The target was human ferredoxin-fold anticodon-binding domain-containing protein 1 (FDXACB1).

Target sequence: LYPPCYVHDVSFWIDQKKGFDELEFHTVARAVSQDTIISIQFLSRFQHPKTQQVSLCYRLTYQTCDKALTQQQVASMQSQFRKEIQQHLYVIPR

Starting nanobody, numbered sequentially along the chain: QVQLQESGGGLVQPGGSLRLSCAASGFTFSSYAMFWVRQAPEKGLEWVSTINRGGSITYYADSVKGRFTVSRDNAKNTLYLQMNSLKPEDAAQYYCARDIYTYTYTGTKSRATFSYQYRGQGTQVTVSS

A model of the two together, with the target as the first chain:
């Protein structure tokens, strides 16, 4: 039997002047999730036609054999991750 | 070639302290987040700590929070792990690692997967009374 796999999407507006640091995004995601994220998938880029604001969407896949991950634990990690990227990457979660 | 060399391990009593060092060469050290991972006998690699490339953001596994401190000196190309209040559960071979991302692409989508492929030979930490 395989352990549960949890998938959560995150989208956010970026600060175009500061830019988006995708490598730092990966680092934060892995660390906040206690290294339980096995992949991060870029899904889309959207530029608002009136404001020119850019948003990005990523899919995070959580899975581990060694830890008893629950949906509740993953939701907590996802919530904390949204806070961390806002603080460190200067993005505004959607 | 990427080279990482850990040092500073040894035998310590429970409650003791050790400071690990990792000398890096063969790449631009300041451009990469760095990781400490550890491996006890017959177990897989366990993530311990992460520090971003500038050193301003640090993260720790729950099992070591409050006891371990990661730091880096980018001018010396050196990563550090200060380990305090050591427990028998901390006994392991400790590795520093540079992250690697493997990307696959489908149209405008991409998927990153991760490994600790770039790590040193490790340094042994033994905790016994």
């Amino acid at each position: 039997l395989y352990p549960p796999c949890y998938v959560h999407d995150v989208s956010f507006w970026i600060d175009q002047k500061k830019g988006f640091d995708e490598l730092e995004f990966h680092t934060v995601a892995r660390a906040v999730s206690q290294d339980t994220i096995i992949s991060i998938q870029f899904l889309s880029r959207f530029q608002h036609p009136k404001t020119q604001q850019v948003s990005l969407c990523y899919r995070l896949t959580y899975q581990t054999c060694d830890k008893a991950l629950t949906q509740q634990q993953v939701a907590s990690m996802q919530s904390q991750f949204r806070k961390e990227i806002q603080q460190h990457l200067y993005v505004i979660p959607r | 070639q990427v080279q990482l060399q850990e040092s500073g391990g040894g035998l310590v009593q429970p409650g003791g302290s050790l400071r690990l060092s990792c000398a890096a060469s063969g790449f631009t050290f300041s451009s990469y987040a760095m990781f400490w991972v550890r491996q006890a006998p017959e177990k897989g690699l366990e993530w311990v700590s992460t520090i971003n490339r500038g050193g301003s953001i640090t993260y720790y596994a729950d099992s070591v929070k409050g006891r371990f401190t990661v730091s880096r000196d980018n001018a010396k190309n050196t990563l550090y792990l200060q380990m305090n209040s050591l427990k028998p559960e901390d006994a392991a071979q400790y590795y520093c690692a540079r992250d690697i991302y493997t990307y696959t692409y489908t149209g405008t989508k991409s998927r990153a997967t991760f490994s600790y492929q770039y790590r040193g030979q490790g340094t042994q930490v033994t905790v016994s009374s």

All structures and outcomes described here were predicted by computation, and none was measured in an experiment.

Round 1 made Arg53Met/Ala112Ser in the starting nanobody, and the pair was predicted to bind far worse. In CDR2, Arg53 had formed a salt bridge with target Asp21, while in CDR3, Ala112 had shared a backbone hydrogen bond with target Ile40. The variant could not be placed reliably on the target. Methionine cannot form a salt bridge, a plausible cost, but the effects of the two changes were not separated.

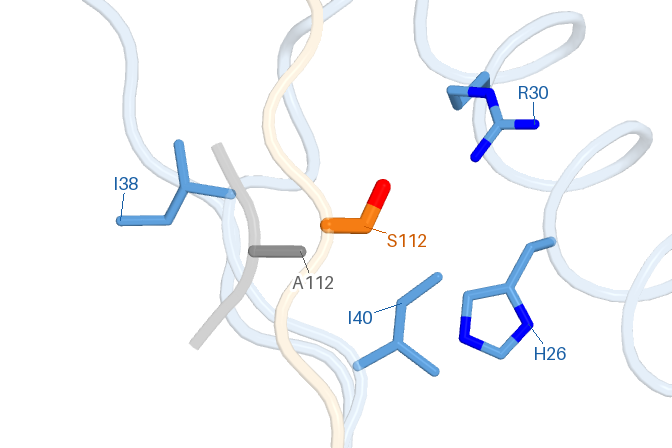
Ala112Ser near target His26, Arg30, Ile38 and Ile40, with the old binder laid onto the new pose, the old side chain gray, the new one orange and target residues blue. Only one of the repeated predictions is pictured each time, with dashes for its possible hydrogen bonds; the text counts only contacts that most of the models share.

In round 2, Asn52Tyr/Thr113Val also ranked far worse than the start. Binder Asn52 had rested against target Glu24 and hydrogen-bonded to it, whereas binder Thr113 had only grazed target Ile38 and Ser39. No dependable binding mode emerged. A bulky ring may not fit where the small amide sat, although the valine could also have contributed.

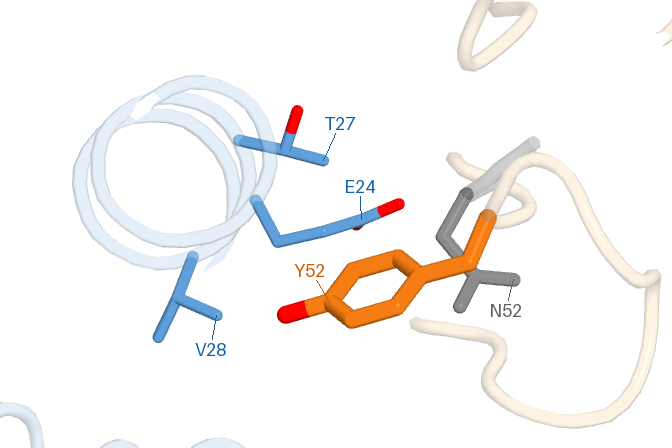
Asn52Tyr beside target Glu24, Thr27 and Val28.

Round 3, Arg53Lys/Thr108Ser, was predicted to bind better and became the parent sequence. Lysine kept the positive charge and the salt bridge to target Asp21, and serine, like threonine before it, only brushed target Phe42. Elsewhere, binder Tyr101 lost its hydrogen bond to the backbone of target Leu23. These contacts did not explain the gain.

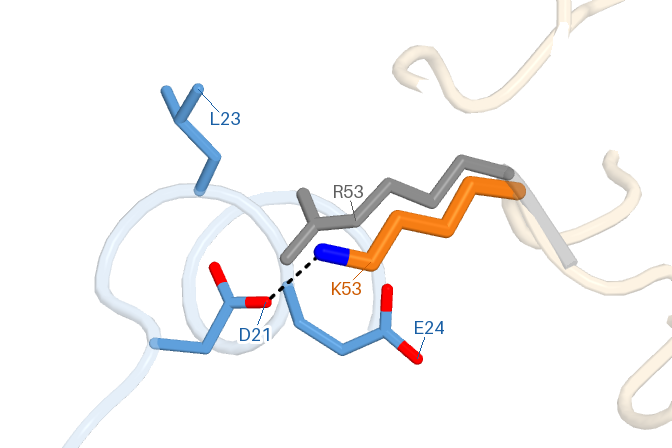
Arg53Lys with target Asp21, Leu23 and Glu24.

Asn52Lys, tried alone in round 4, was computed to be highly unfavorable. Lysine might have seemed a natural partner for target Glu24, but replacing the asparagine that bonded to it left the complex without a trustworthy structure. Together with round 2, this suggested that the position needed a short polar side chain more than an opposite charge.

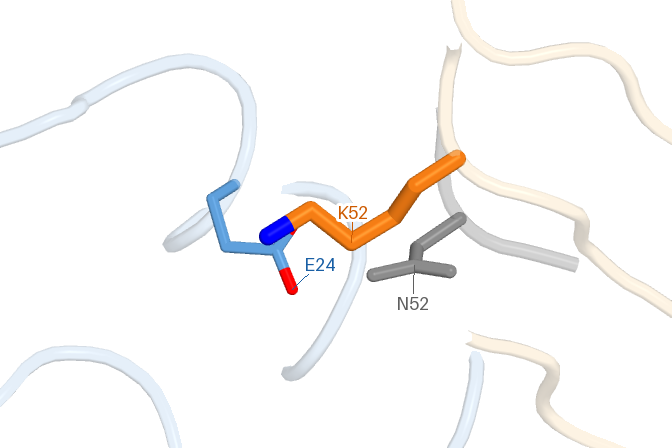
Asn52Lys next to target Glu24.

Round 5 introduced Ser110Phe in CDR3, which was predicted to be neutral and was not kept. The backbone hydrogen bond with target Phe42 survived, and the new ring lay against target Glu22 and Phe42. Binder Phe35, meanwhile, lost its contact with target Arg30. There appeared to be room for a large side chain here, but the added packing brought no net benefit.

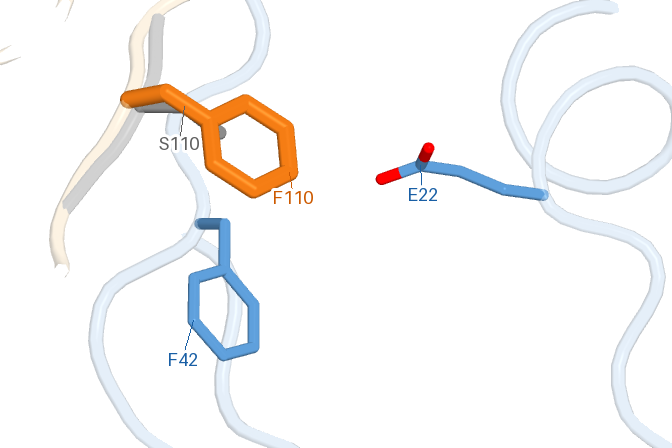
Ser110Phe with target Glu22 and Phe42.

With Ser110Ala in round 6, the nanobody was expected to be a weaker binder. The backbone bond to target Phe42 again held. Binder Asp99 and Tyr103 gained hydrogen bonds to target Thr27 and Glu22, respectively, while binder Lys109 and Tyr116 lost their packing against target Leu43 and Asp35. The cost may have come from a shift in the loop, since the contact at position 110 did not account for it.

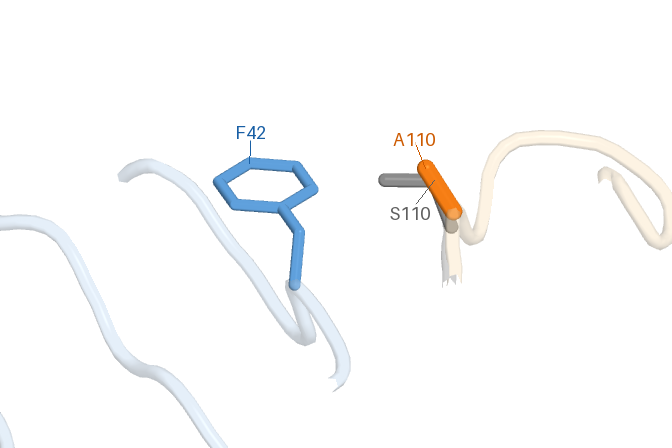
Ser110Ala beside target Phe42.

Round 7 tested Tyr116Asn, which ranked far worse than the parent sequence. The tyrosine had both leaned on target Asp35 and hydrogen-bonded to it. Asparagine bonded to target Arg30 and Asp35 but lacked the ring's packing. Further off, binder Trp47 lost contact with target Asp35, and binder Tyr59 gave up target Val32 and Glu84 while gaining His88. New hydrogen bonds, including those from binder Thr106 and Ser108 to target Gln41, apparently could not offset this wider disturbance.

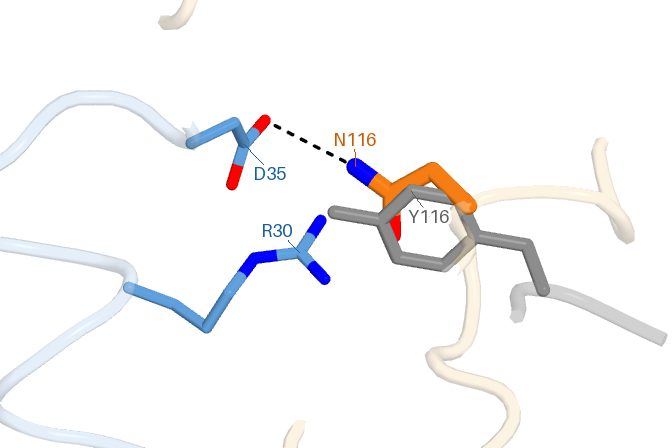
Tyr116Asn with target Arg30 and Asp35.

In round 8, Tyr59His was predicted to be strongly deleterious. This CDR2 tyrosine had covered Ala31, Val32 and Glu84 on the target's helices and hydrogen-bonded to the glutamate. With histidine, the binder's placement became uncertain. The smaller, more polar ring probably could not cover the nonpolar patch and reach the acid at once.

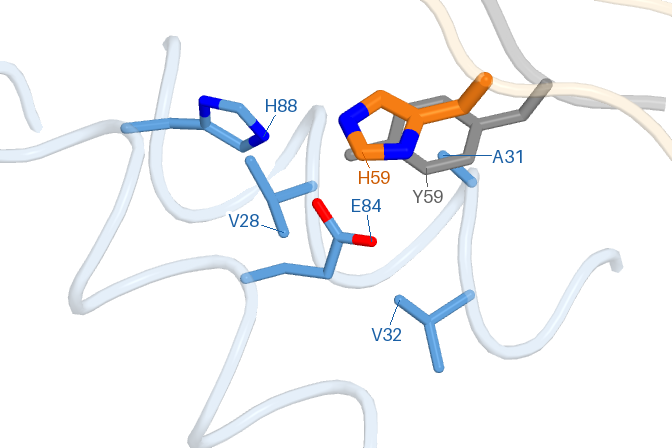
Tyr59His among target Val28, Ala31, Val32, Glu84 and His88.

Ser110Arg, in round 9, was predicted to bind slightly better and was carried into the parent sequence. Arginine preserved the backbone bond with target Phe42, packed against that residue and added a salt bridge to target Glu22. Because phenylalanine had touched the same residues without benefit, the charge pairing was the likeliest source of the small gain.

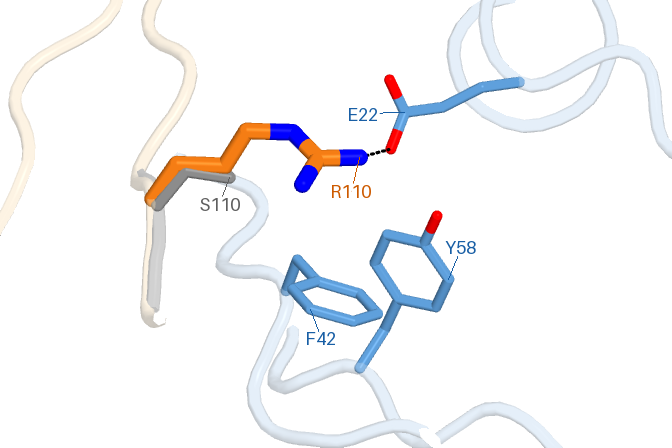
Ser110Arg with target Glu22, Phe42 and Tyr58.

Round 10 combined Tyr59Lys/Phe114Asp, and the result was expected to be a much weaker binder. Binder Tyr59 had contacted target Ala31, Val32 and Glu84, and binder Phe114 had lain against target Arg30 and the stretch from Ile37 to Ile40. No reliable arrangement was found for the variant. Both changes put a charge where an aromatic ring had covered partly nonpolar surface, so either could have been responsible.

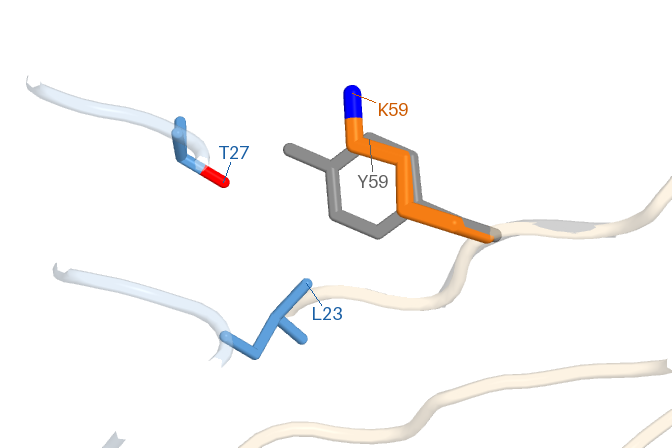
Tyr59Lys with target Leu23 and Thr27, the old binder superimposed on the new pose.

Phe35His, a CDR1 change in round 11, ranked about level with the parent sequence and was not retained. Phenylalanine had packed against target Arg30, which histidine scarcely reached. Binder Thr50 gained contact with target Ala31, and binder Tyr103 lost contact with target His26. The phenylalanine's packing therefore seemed either minor or easily compensated.

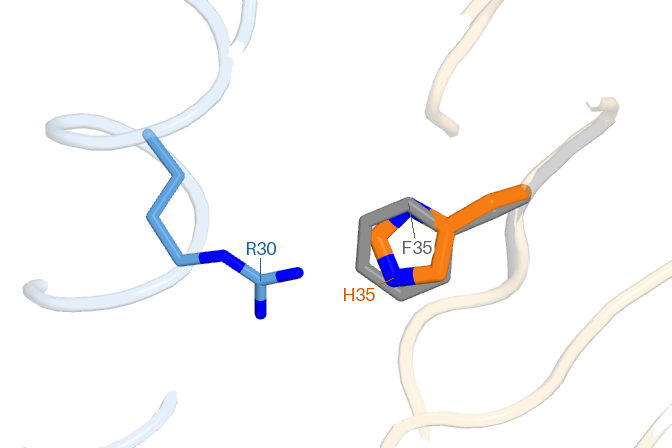
Phe35His beside target Arg30.

In round 12, Phe35Tyr/Phe114Trp was computed to be slightly favorable, and both changes entered the parent sequence. Binder Tyr35 kept a ring against target Arg30 and added a hydrogen bond to it. Binder Trp114 met the same target residues as the phenylalanine had, Arg30 and Ile37 through Ile40, while binder Tyr103 lost contact with target His26. The new bond, the broader ring or both may have helped.

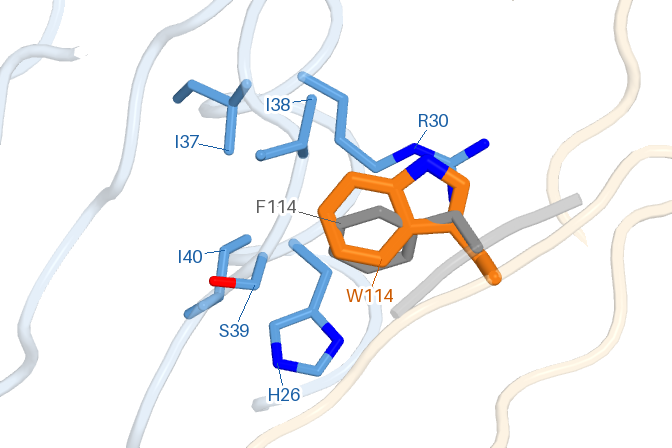
Phe114Trp with target His26, Arg30, Ile37, Ile38, Ser39 and Ile40.

Round 13, Arg111Asn/Trp114Tyr, was predicted to bind worse. Asparagine kept the arginine's contact with target Gln41 but not with Ser39. Tyrosine still touched target Arg30 and Ile37 and hydrogen-bonded to the latter's backbone, yet it no longer covered Ile38, Ser39 or Ile40. Among other shifts, binder Tyr35 gained a bond to target Thr27 and binder Asn52 lost its packing against target Glu24. Reduced coverage of the target's strand was a plausible cause, and both changes shared in that reduction.

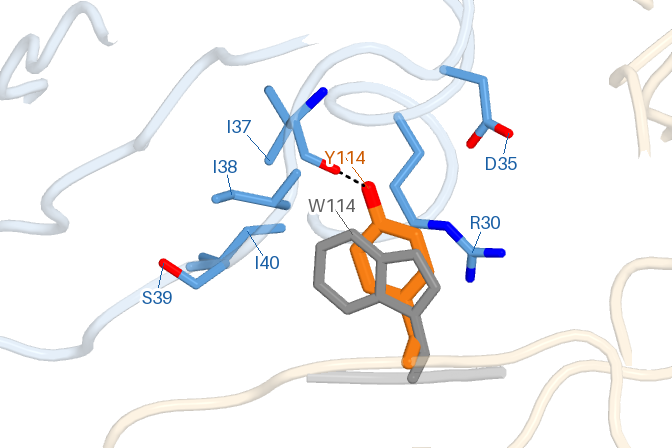
Trp114Tyr with target Arg30, Asp35, Ile37, Ile38, Ser39 and Ile40.

Tyr101Gln/Ala112Val, in round 14, was predicted to be neutral, so the parent sequence stood. Binder Tyr101 had packed against target Leu23 and His26 and hydrogen-bonded to Arg30, whereas glutamine made no consistent contact. Valine kept the backbone bond with target Ile40 and added packing against it and His26. Binder Trp114 also gained target His26 but lost Ile37 and Ile38. Gains and losses may have cancelled, though neither change was tested alone.

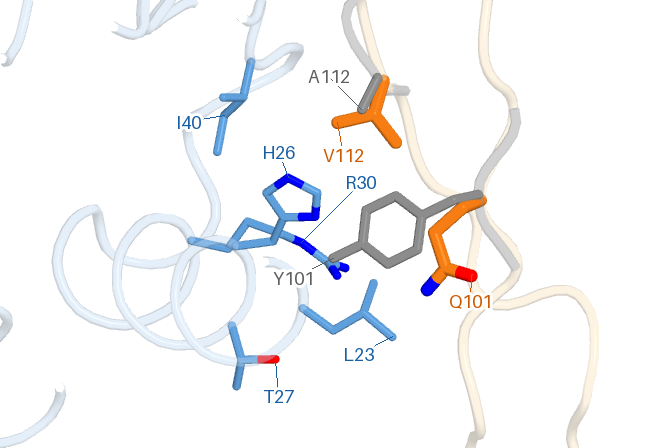
Tyr101Gln/Ala112Val with target Leu23, His26, Thr27, Arg30 and Ile40.

The best design overall came from round 12 and carried Phe35Tyr/Arg53Lys/Thr108Ser/Ser110Arg/Phe114Trp. It ranked far better than the start, and its interface was predicted with confidence.

Final sequence: QVQLQESGGGLVQPGGSLRLSCAASGFTFSSYAMYWVRQAPEKGLEWVSTINKGGSITYYADSVKGRFTVSRDNAKNTLYLQMNSLKPEDAAQYYCARDIYTYTYTGSKRRATWSYQYRGQGTQVTVSS

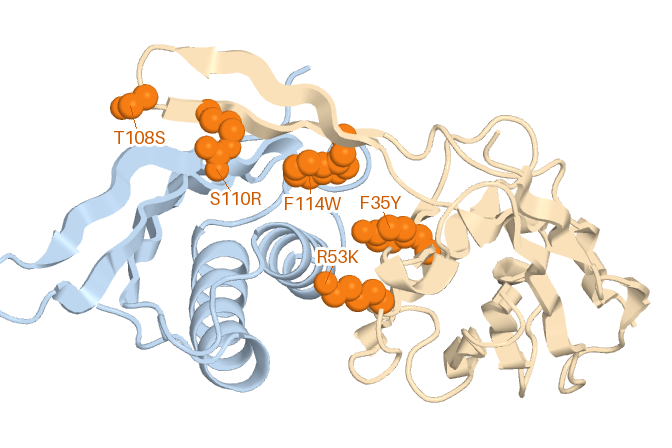
The whole final complex, with the target pale blue, the binder pale orange and side chains that differ from the start as orange spheres.

Against this target, the predictions favored aromatic side chains over the helices and the neighbouring strand. The clearest cases were binder Tyr59, spanning target Val28, Ala31, Val32 and Glu84, and binder Tyr116 at target Asp35, since a single change at either ranked far worse. Binder Trp114 across target Ile37 to Ile40 and binder Tyr35 at target Arg30 were modestly favored as a pair. Framework Trp47 and the salt bridge from binder Asp99 to target Arg30 were also part of the modelled interface, but neither position was varied.

At the target's acidic residues, the predictions favored binder Lys53 opposite Asp21, binder Arg110 opposite Glu22 and the short, neutral binder Asn52 opposite Glu24. Binder positions 110 and 112 held the target's strand at Phe42 and Ile40 through backbone hydrogen bonds, which persisted with several different side chains. The predictions argued against long or bulky residues at binder position 52, alanine at 110, and smaller or charged replacements for the rings at 59, 114 and 116, although the evidence at 114 came only from paired changes. Where a new hydrogen bond came with lost packing at 114 or 116, the design ranked worse.